# Nanobody variants against a NIPSNAP domain-containing protein

The target was a NIPSNAP domain-containing protein, possibly a single domain of it.

Target sequence: MLTCIIRYDIDPTKRAAFEQYARNWGQCIPRNGADLIGYFSPREGSSTLAYGIYNIDDLAAYERYRASLAADPLGRENYEFAMTEKFIRAEDRTWLARVDQG

Starting nanobody: EVQLVESGGGVVQPGGSLRLSCAASGFRVLLYPLYWYRQAAGIERELIASIDILDYTDYVDSVKGRFTISRDNSENTMYLQMNSLRAEDTGLYYCAKSRIQSSLLLDPTESDVDVWGQGTLVTVSS

All structures and binding outcomes here were computed by a prediction model, not measured.

## 1. Y56V + S103N

In the starting nanobody (numbered sequentially), Tyr56 of CDR2 lay against target Arg76 and Tyr79, and Ser103 of CDR3 hydrogen-bonded to target Glu91. With valine and asparagine in their places, the variant was predicted to bind more weakly than the parent, meaning the best design so far, and was dropped. The model could not place it confidently. Valine may have been too short to replace the ring, but the two effects could not be separated.

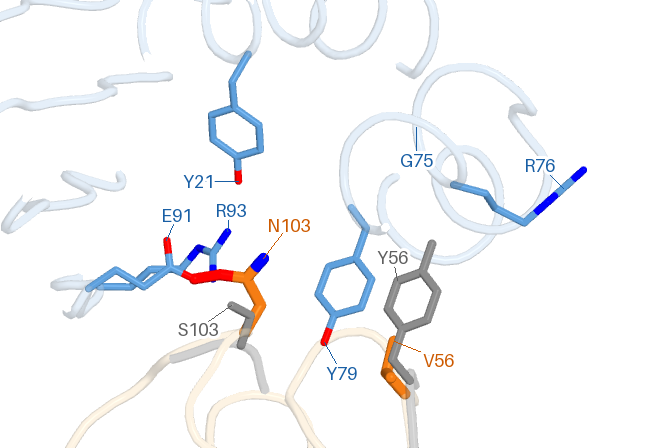
Y56V and S103N near target Arg76, Tyr79 and Glu91, with old side chains in gray, new ones in orange and target residues in blue. These views use one predicted model apiece and draw its polar contacts as dashes; the text follows the consensus of the predictions, so the two can differ.

## 2. I53E + L106K

Ile53 of CDR2 touched target Arg93 and made a backbone hydrogen bond to Arg66, while Leu106 of CDR3 rested on target Arg89 and Ala90. The modelled interaction got weaker, and the parent stayed. Glu53 kept the backbone bond and formed a salt bridge with Arg93, but also sat close to target Glu91. Lys106 met target Met83 instead. Repulsion between the glutamates, or the lost leucine packing, may have outweighed the salt bridge.

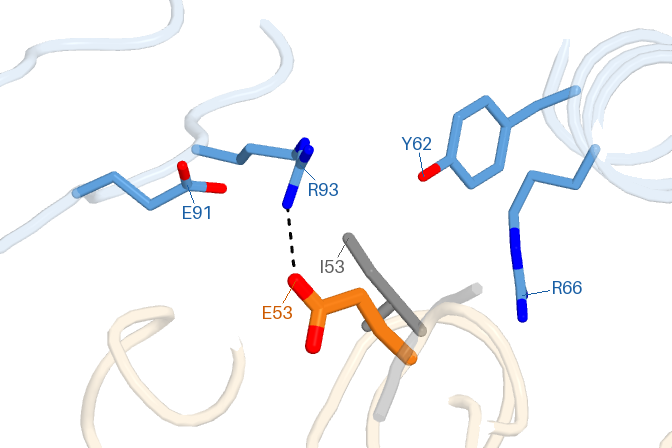
I53E with target Arg66, Glu91 and Arg93.

## 3. I53Q + Y56L

Both swaps fell in CDR2, where Ile53 contacted target Arg66 and Arg93, and Tyr56 contacted target Arg76 and Tyr79. By the model, this variant was far less likely to bind, and it was discarded. No reliable pose emerged. Losing a branched hydrophobic side chain and an aromatic ring together plausibly cost the loop much of its packing.

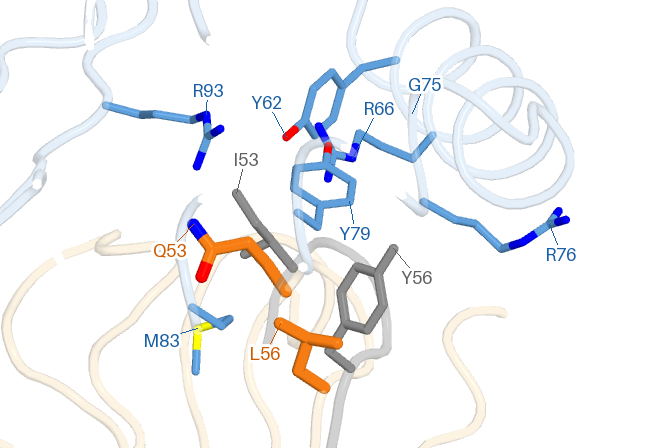
I53Q and Y56L among target Arg66, Arg76, Tyr79 and Arg93.

## 4. L31R + Y56D

Charged residues replaced Leu31 of CDR1, which sat against target Tyr62 and Trp95, and binder Tyr56, which lay on target Arg76 and Tyr79. The result was a much poorer predicted binder and was not kept. Its placement was too uncertain to show contacts. Burying a charge means stripping away its water, which may have been costly at either site.

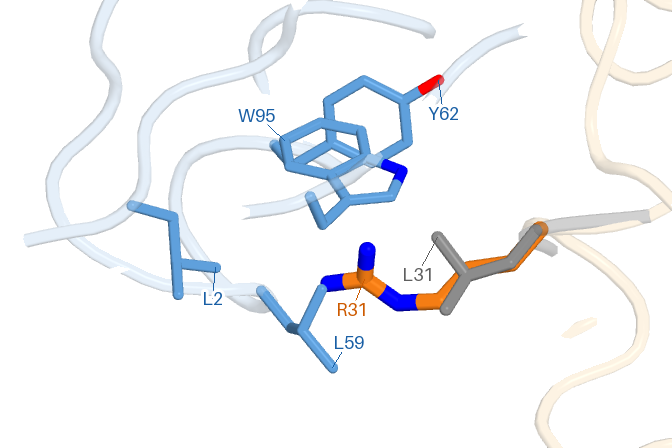
L31R, with the variant laid onto the parent's pose, beside target Leu59, Tyr62 and Trp95.

## 5. S102T + L105V

In CDR3, Ser102 only grazed target Glu91 and Arg93, while Leu105 leaned on target Tyr79 and Ala82. Predicted binding was about the same, so the parent was retained. Thr102 hydrogen-bonded to the backbone and side chain of Glu91, and Val105 just brushed target Met83. Binder Leu54 gained contact with Tyr79, while binder Leu106 lost target Ala90. The new bonds may have offset the lost packing.

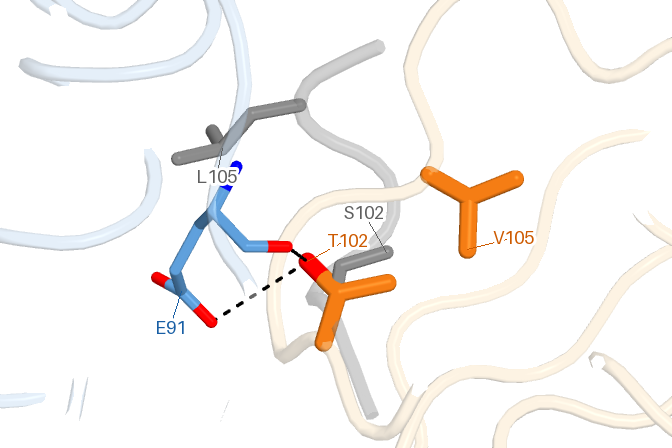
S102T and L105V near target Glu91, with the parent laid onto the new pose.

## 6. S102T + L105P

Threonine again replaced the lightly engaged binder Ser102, and this time proline replaced Leu105, the neighbor of target Tyr79 and Ala82. The modelled interaction hardly changed, and neither swap was adopted. Thr102 again bonded to target Glu91, Pro105 touched target Met83, and binder Leu104 reached target Ala90 and Glu91. Binder Tyr56 and Leu106 lost target Arg76 and Ala90, respectively. CDR3 seemed able to trade one set of contacts for another.

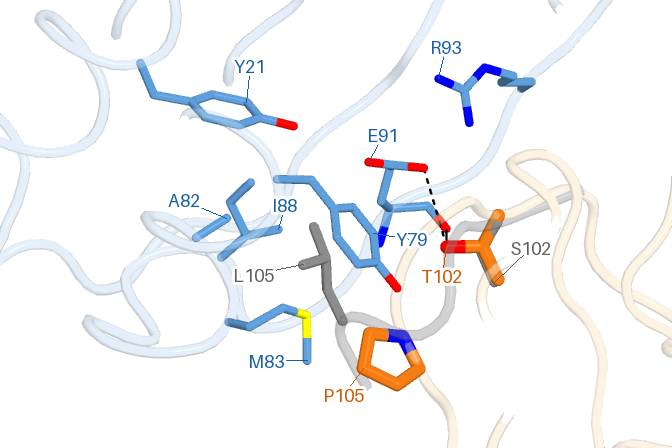
S102T and L105P with target Tyr79, Ala82, Met83 and Glu91.

## 7. S111E

Ser111 of CDR3, which had no lasting contact with the target, became glutamate. The variant was about as likely to bind as the parent, by the model, and did not replace it. Glu111 found no steady partner either, although binder Leu104 picked up target Met83. The position probably lay too far from the target for its charge to matter.

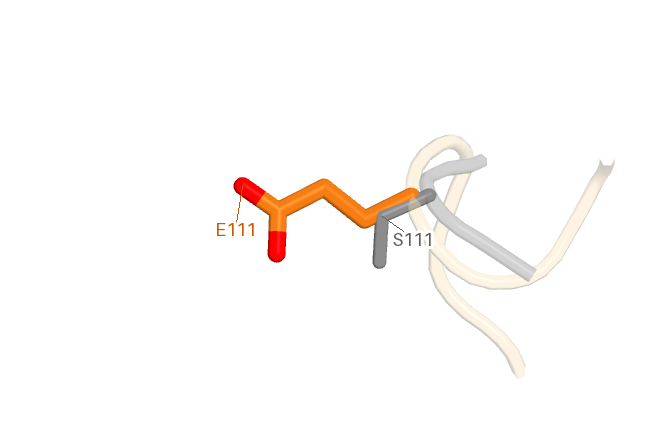
S111E, with no target residue near enough to draw.

## 8. I100P + L106F

Within CDR3, Ile100 skimmed target Glu91 and Asp92, and Leu106 lay on target Arg89 and Ala90. Predicted binding stayed roughly level, leaving the parent in place. Pro100 made only faint contact with target Asp92 and Arg93, as did Phe106 with target Ile88. Framework Asn73 gained contact with target Glu63, while binder Gln101 lost its hydrogen bond to target Trp95. These gains and losses may have cancelled.

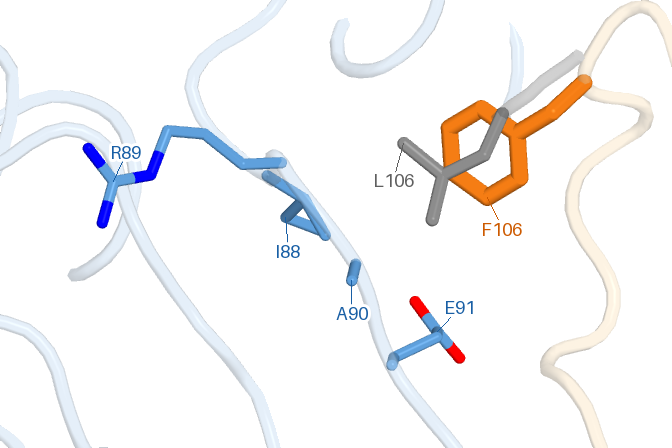
L106F beside target Ile88, Arg89 and Ala90.

## 9. Y56L + L105W

Binder Tyr56 and Leu105 both touched target Tyr79, the former also meeting Arg76 and the latter Ala82. With leucine at 56 and tryptophan at 105, the nanobody was a poorer predicted binder and was set aside. The model settled on no trustworthy pose. Every variant lacking Tyr56 had lost ground, which suggested that the ring mattered, though tryptophan's bulk could also have hurt.

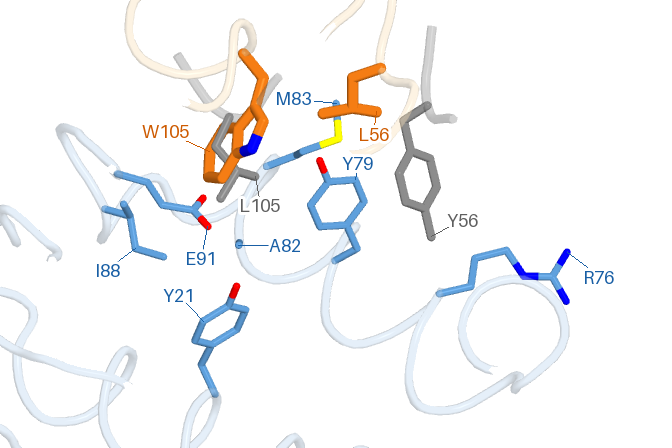
Y56L and L105W around target Arg76, Tyr79, Ala82 and Met83.

## 10. L30W + I53K

Leu30 of CDR1 lay against target Tyr62 and Glu63, and binder Ile53 against target Arg93. Both bonded to target Arg66 through their backbones. The variant was predicted to bind far more weakly and went no further. Its contacts could not be read with confidence, but lysine may have been repelled by the arginines, or tryptophan may have crowded the target helix.

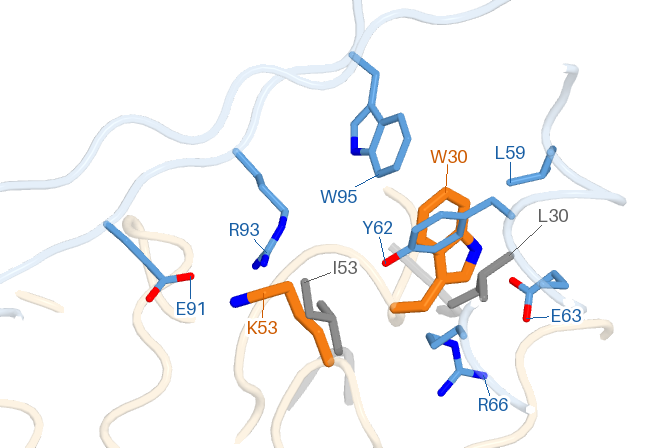
L30W and I53K with target Tyr62, Glu63, Arg66 and Arg93.

## 11. L31F + L54S

Binder Leu31, next to target Tyr62 and Trp95, became phenylalanine, and Leu54 of CDR2, which rested on target Arg66, became serine. The modelled interaction got stronger, and this variant became the parent.

Phe31 kept the aromatic contacts and reached target Leu59. Ser54 hydrogen-bonded to Arg66 and touched target Tyr79. Binder Ile53 now also packed against Arg66, and binder Leu104 against target Met83. A small hydroxyl side chain plausibly suited the arginine better than leucine had, though this variant alone could not divide the credit.

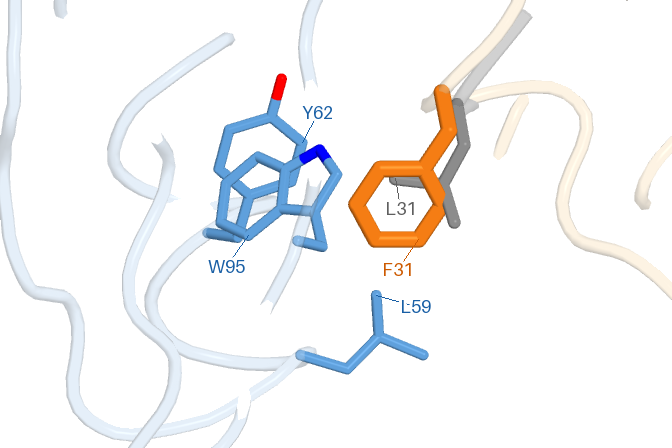
L31F with target Leu59, Tyr62 and Trp95.

## 12. S102F + L105F

In the new parent, Ser102 touched target Glu91, and the backbone of Leu105 hydrogen-bonded to target Tyr79. Phenylalanine at both sites made binding far less likely, by the model, and the parent stood. Phe102 still touched Glu91, but Phe105 had no steady partner. Binder Tyr56 gained target Met83, yet binder Leu30 and Asp52 lost packing on target Arg66 and Tyr79, respectively. The main-chain hydrogen bond between binder Gln101 and target Arg93 also disappeared. The added bulk may have disturbed how CDR3 lay along the target strand.

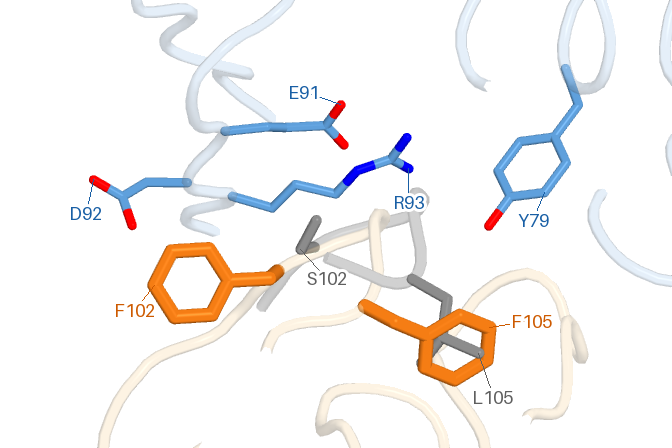
S102F and L105F near target Tyr79, Glu91 and Arg93.

## 13. D52N + I100T

Asp52 of CDR2 hydrogen-bonded to target Tyr79 and packed against it, while Ile100 of CDR3 touched target Asp92. The variant was predicted to bind more tightly, and both swaps were carried forward.

Asn52 kept the hydrogen bond, and Thr100 stayed on Asp92. The backbone of binder Gln101 now bonded to target Asp92 and Arg93, in place of its main-chain pairing with Arg93. Removing a partly buried charge at 52 may have helped, as may giving Asp92 a more polar neighbor, but neither swap was tested alone.

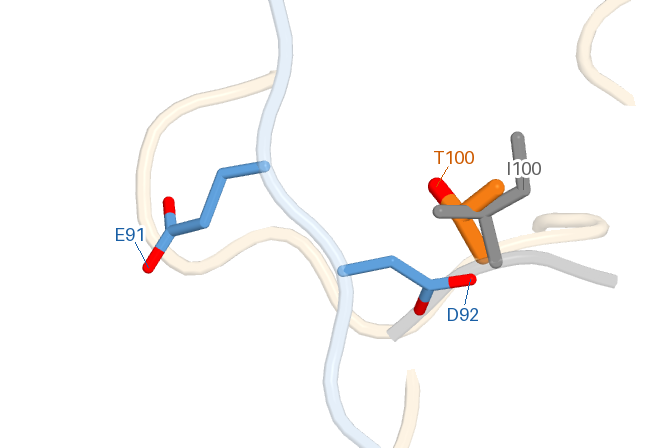
I100T beside target Glu91 and Asp92.

## 14. F31Y + S54R

Binder Phe31 sat among target Leu59, Tyr62 and Trp95, and binder Ser54 bonded to target Arg66 while touching Tyr79. The modelled interaction became much weaker, so neither swap was kept. Tyr31 lost Trp95, and Arg54 lay against target Trp25 and Tyr79 without the bond to Arg66. A long, positive side chain probably fitted poorly beside that arginine, and the hydroxyl at 31 may have been unwelcome in a hydrophobic patch.

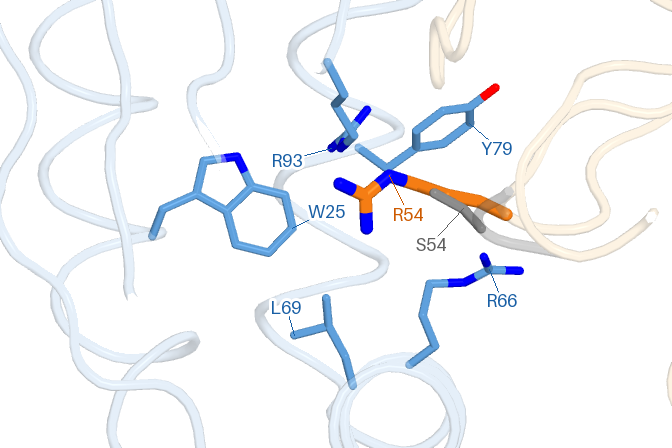
S54R among target Trp25, Arg66, Tyr79 and Arg93.

## 15. F31L

This single swap returned binder Phe31, which contacted target Leu59, Tyr62 and Trp95, to the original leucine. The variant was a better predicted binder and became the parent. Leu31 touched Tyr62 and Trp95 but not Leu59, so the contacts did not explain the gain. The result suggested that L54S had driven the improvement in variant 11, although the background had since changed at positions 52 and 100.

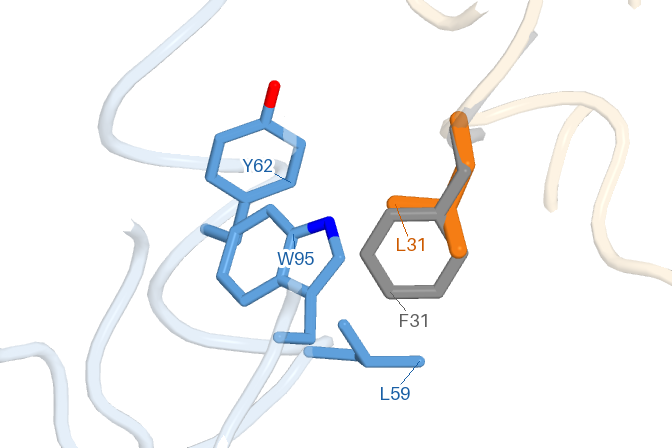
F31L with target Leu59, Tyr62 and Trp95.

## 16. I53L + L104S

Binder Ile53 packed against target Arg66 and Arg93, and Leu104 of CDR3 by now nestled among target Tyr79, Ala82, Met83 and Ile88. The variant was predicted to bind far more weakly and was discarded.

The nanobody shifted, leaving Ser104 only grazing target Arg89 and Ala90. Leu53 kept its contact with Arg93 and its backbone bond to Arg66, but no longer packed against the latter. Binder Asn52 and Ser54 left their partners to bond with target Glu91, and binder Arg28 formed a salt bridge with target Glu63. Losing a hydrophobic anchor at 104 was a likely cause, though altered branching at 53 may have contributed.

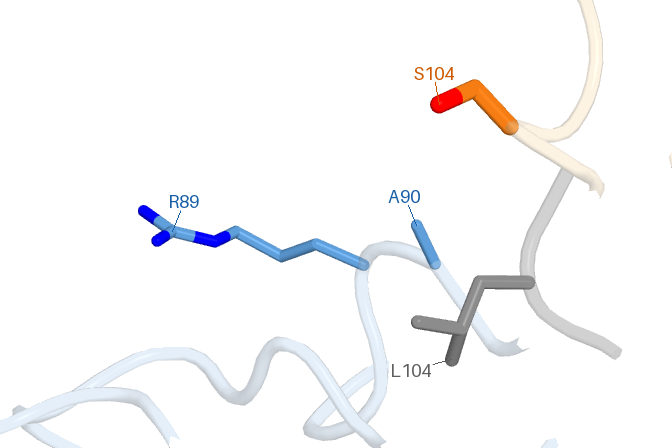
L104S near target Arg89 and Ala90, with the parent laid onto the new pose.

## 17. I53Q + S102R

Glutamine replaced binder Ile53, beside target Arg66 and Arg93, and arginine replaced binder Ser102, which lightly touched target Glu91 and Arg93. By the model, binding became much less likely, and the parent remained.

The pose moved here too. Gln53 held only the backbone bond to Arg66, and Arg102 came close to target Arg7. Binder Asn52 lost its bond to target Tyr79, binder Ser54 switched to Glu91 and Arg93, and binder Arg28 again paired with target Glu63. Charge repulsion at 102 and lost packing at 53 were both plausible causes.

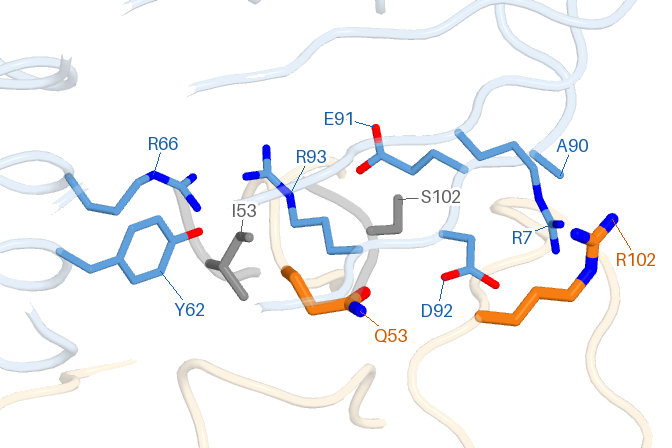
I53Q and S102R with target Arg7, Arg66, Glu91 and Arg93.

## 18. S102F

Binder Ser102, in slight contact with target Glu91 and Arg93, was the only residue changed. Phenylalanine gave a far poorer predicted binder and was not adopted. The ring spread over target Ile88, Arg89, Ala90 and Glu91, and binder Gln101 gained a hydrogen bond to the Arg93 backbone, so the contacts alone did not explain the loss. Since variants with threonine had held level while those with phenylalanine or arginine fell sharply, the site probably suited only small side chains.

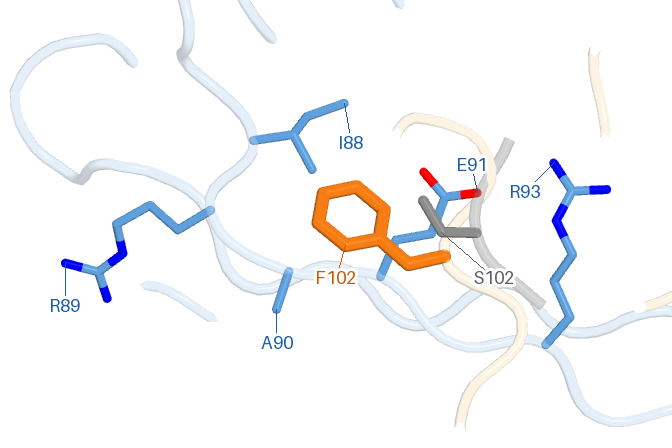
S102F alongside target Ile88, Arg89, Ala90 and Glu91.

## The final design and what the predictions favored

Variant 15 was the best overall, differing from the start by D52N + L54S + I100T. It was predicted to bind far more tightly than the starting nanobody, and its interface was modelled with confidence.

Final nanobody: EVQLVESGGGVVQPGGSLRLSCAASGFRVLLYPLYWYRQAAGIERELIASINISDYTDYVDSVKGRFTISRDNSENTMYLQMNSLRAEDTGLYYCAKSRTQSSLLLDPTESDVDVWGQGTLVTVSS

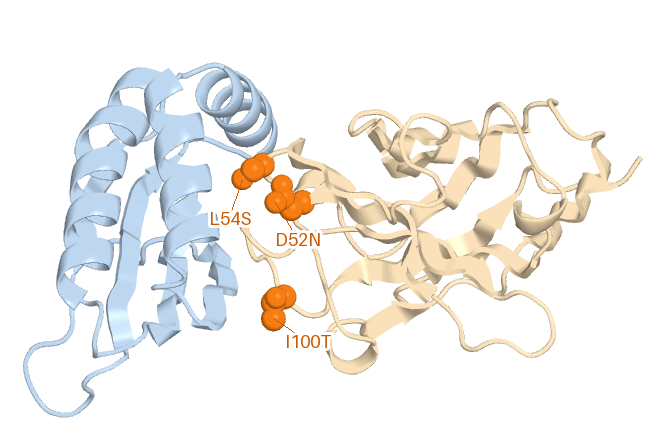
The whole final complex, with the target in pale blue, the binder in pale orange and side chains that differ from the start as orange spheres.

In CDR1, the predictions favored medium-sized hydrophobic residues. Leu30 and Leu31 covered the target patch around Leu59, Tyr62 and Trp95, and leucine beat phenylalanine at 31 in a direct comparison. Nearby, framework Asn73 hydrogen-bonded to target Glu63.

In CDR2, they favored neutral hydrogen-bonding residues alternating with packing ones. Asn52 bonded to target Tyr79 and the small Ser54 to target Arg66, while Ile53 lay against target Arg66 and Arg93, and Tyr56 against Tyr79. Every variant replacing Ile53 or Tyr56 fared worse, although each carried a second swap.

In CDR3, they favored polar Thr100, Gln101 and Ser103 along the target strand from Glu91 to Trp95, a small residue at 102, and hydrophobic Leu104 among target Tyr79, Ala82, Met83 and Ile88. Binder positions 105, 106 and 111 tolerated some change without gain.

The predictions argued against bulk at binder position 102 and, on the weaker evidence of paired swaps, against charges at 31, 53, 54 or 56, large rings at 30 or 105, and a small polar residue at 104. An added salt bridge or a wider contact patch did not by itself make a better predicted binder.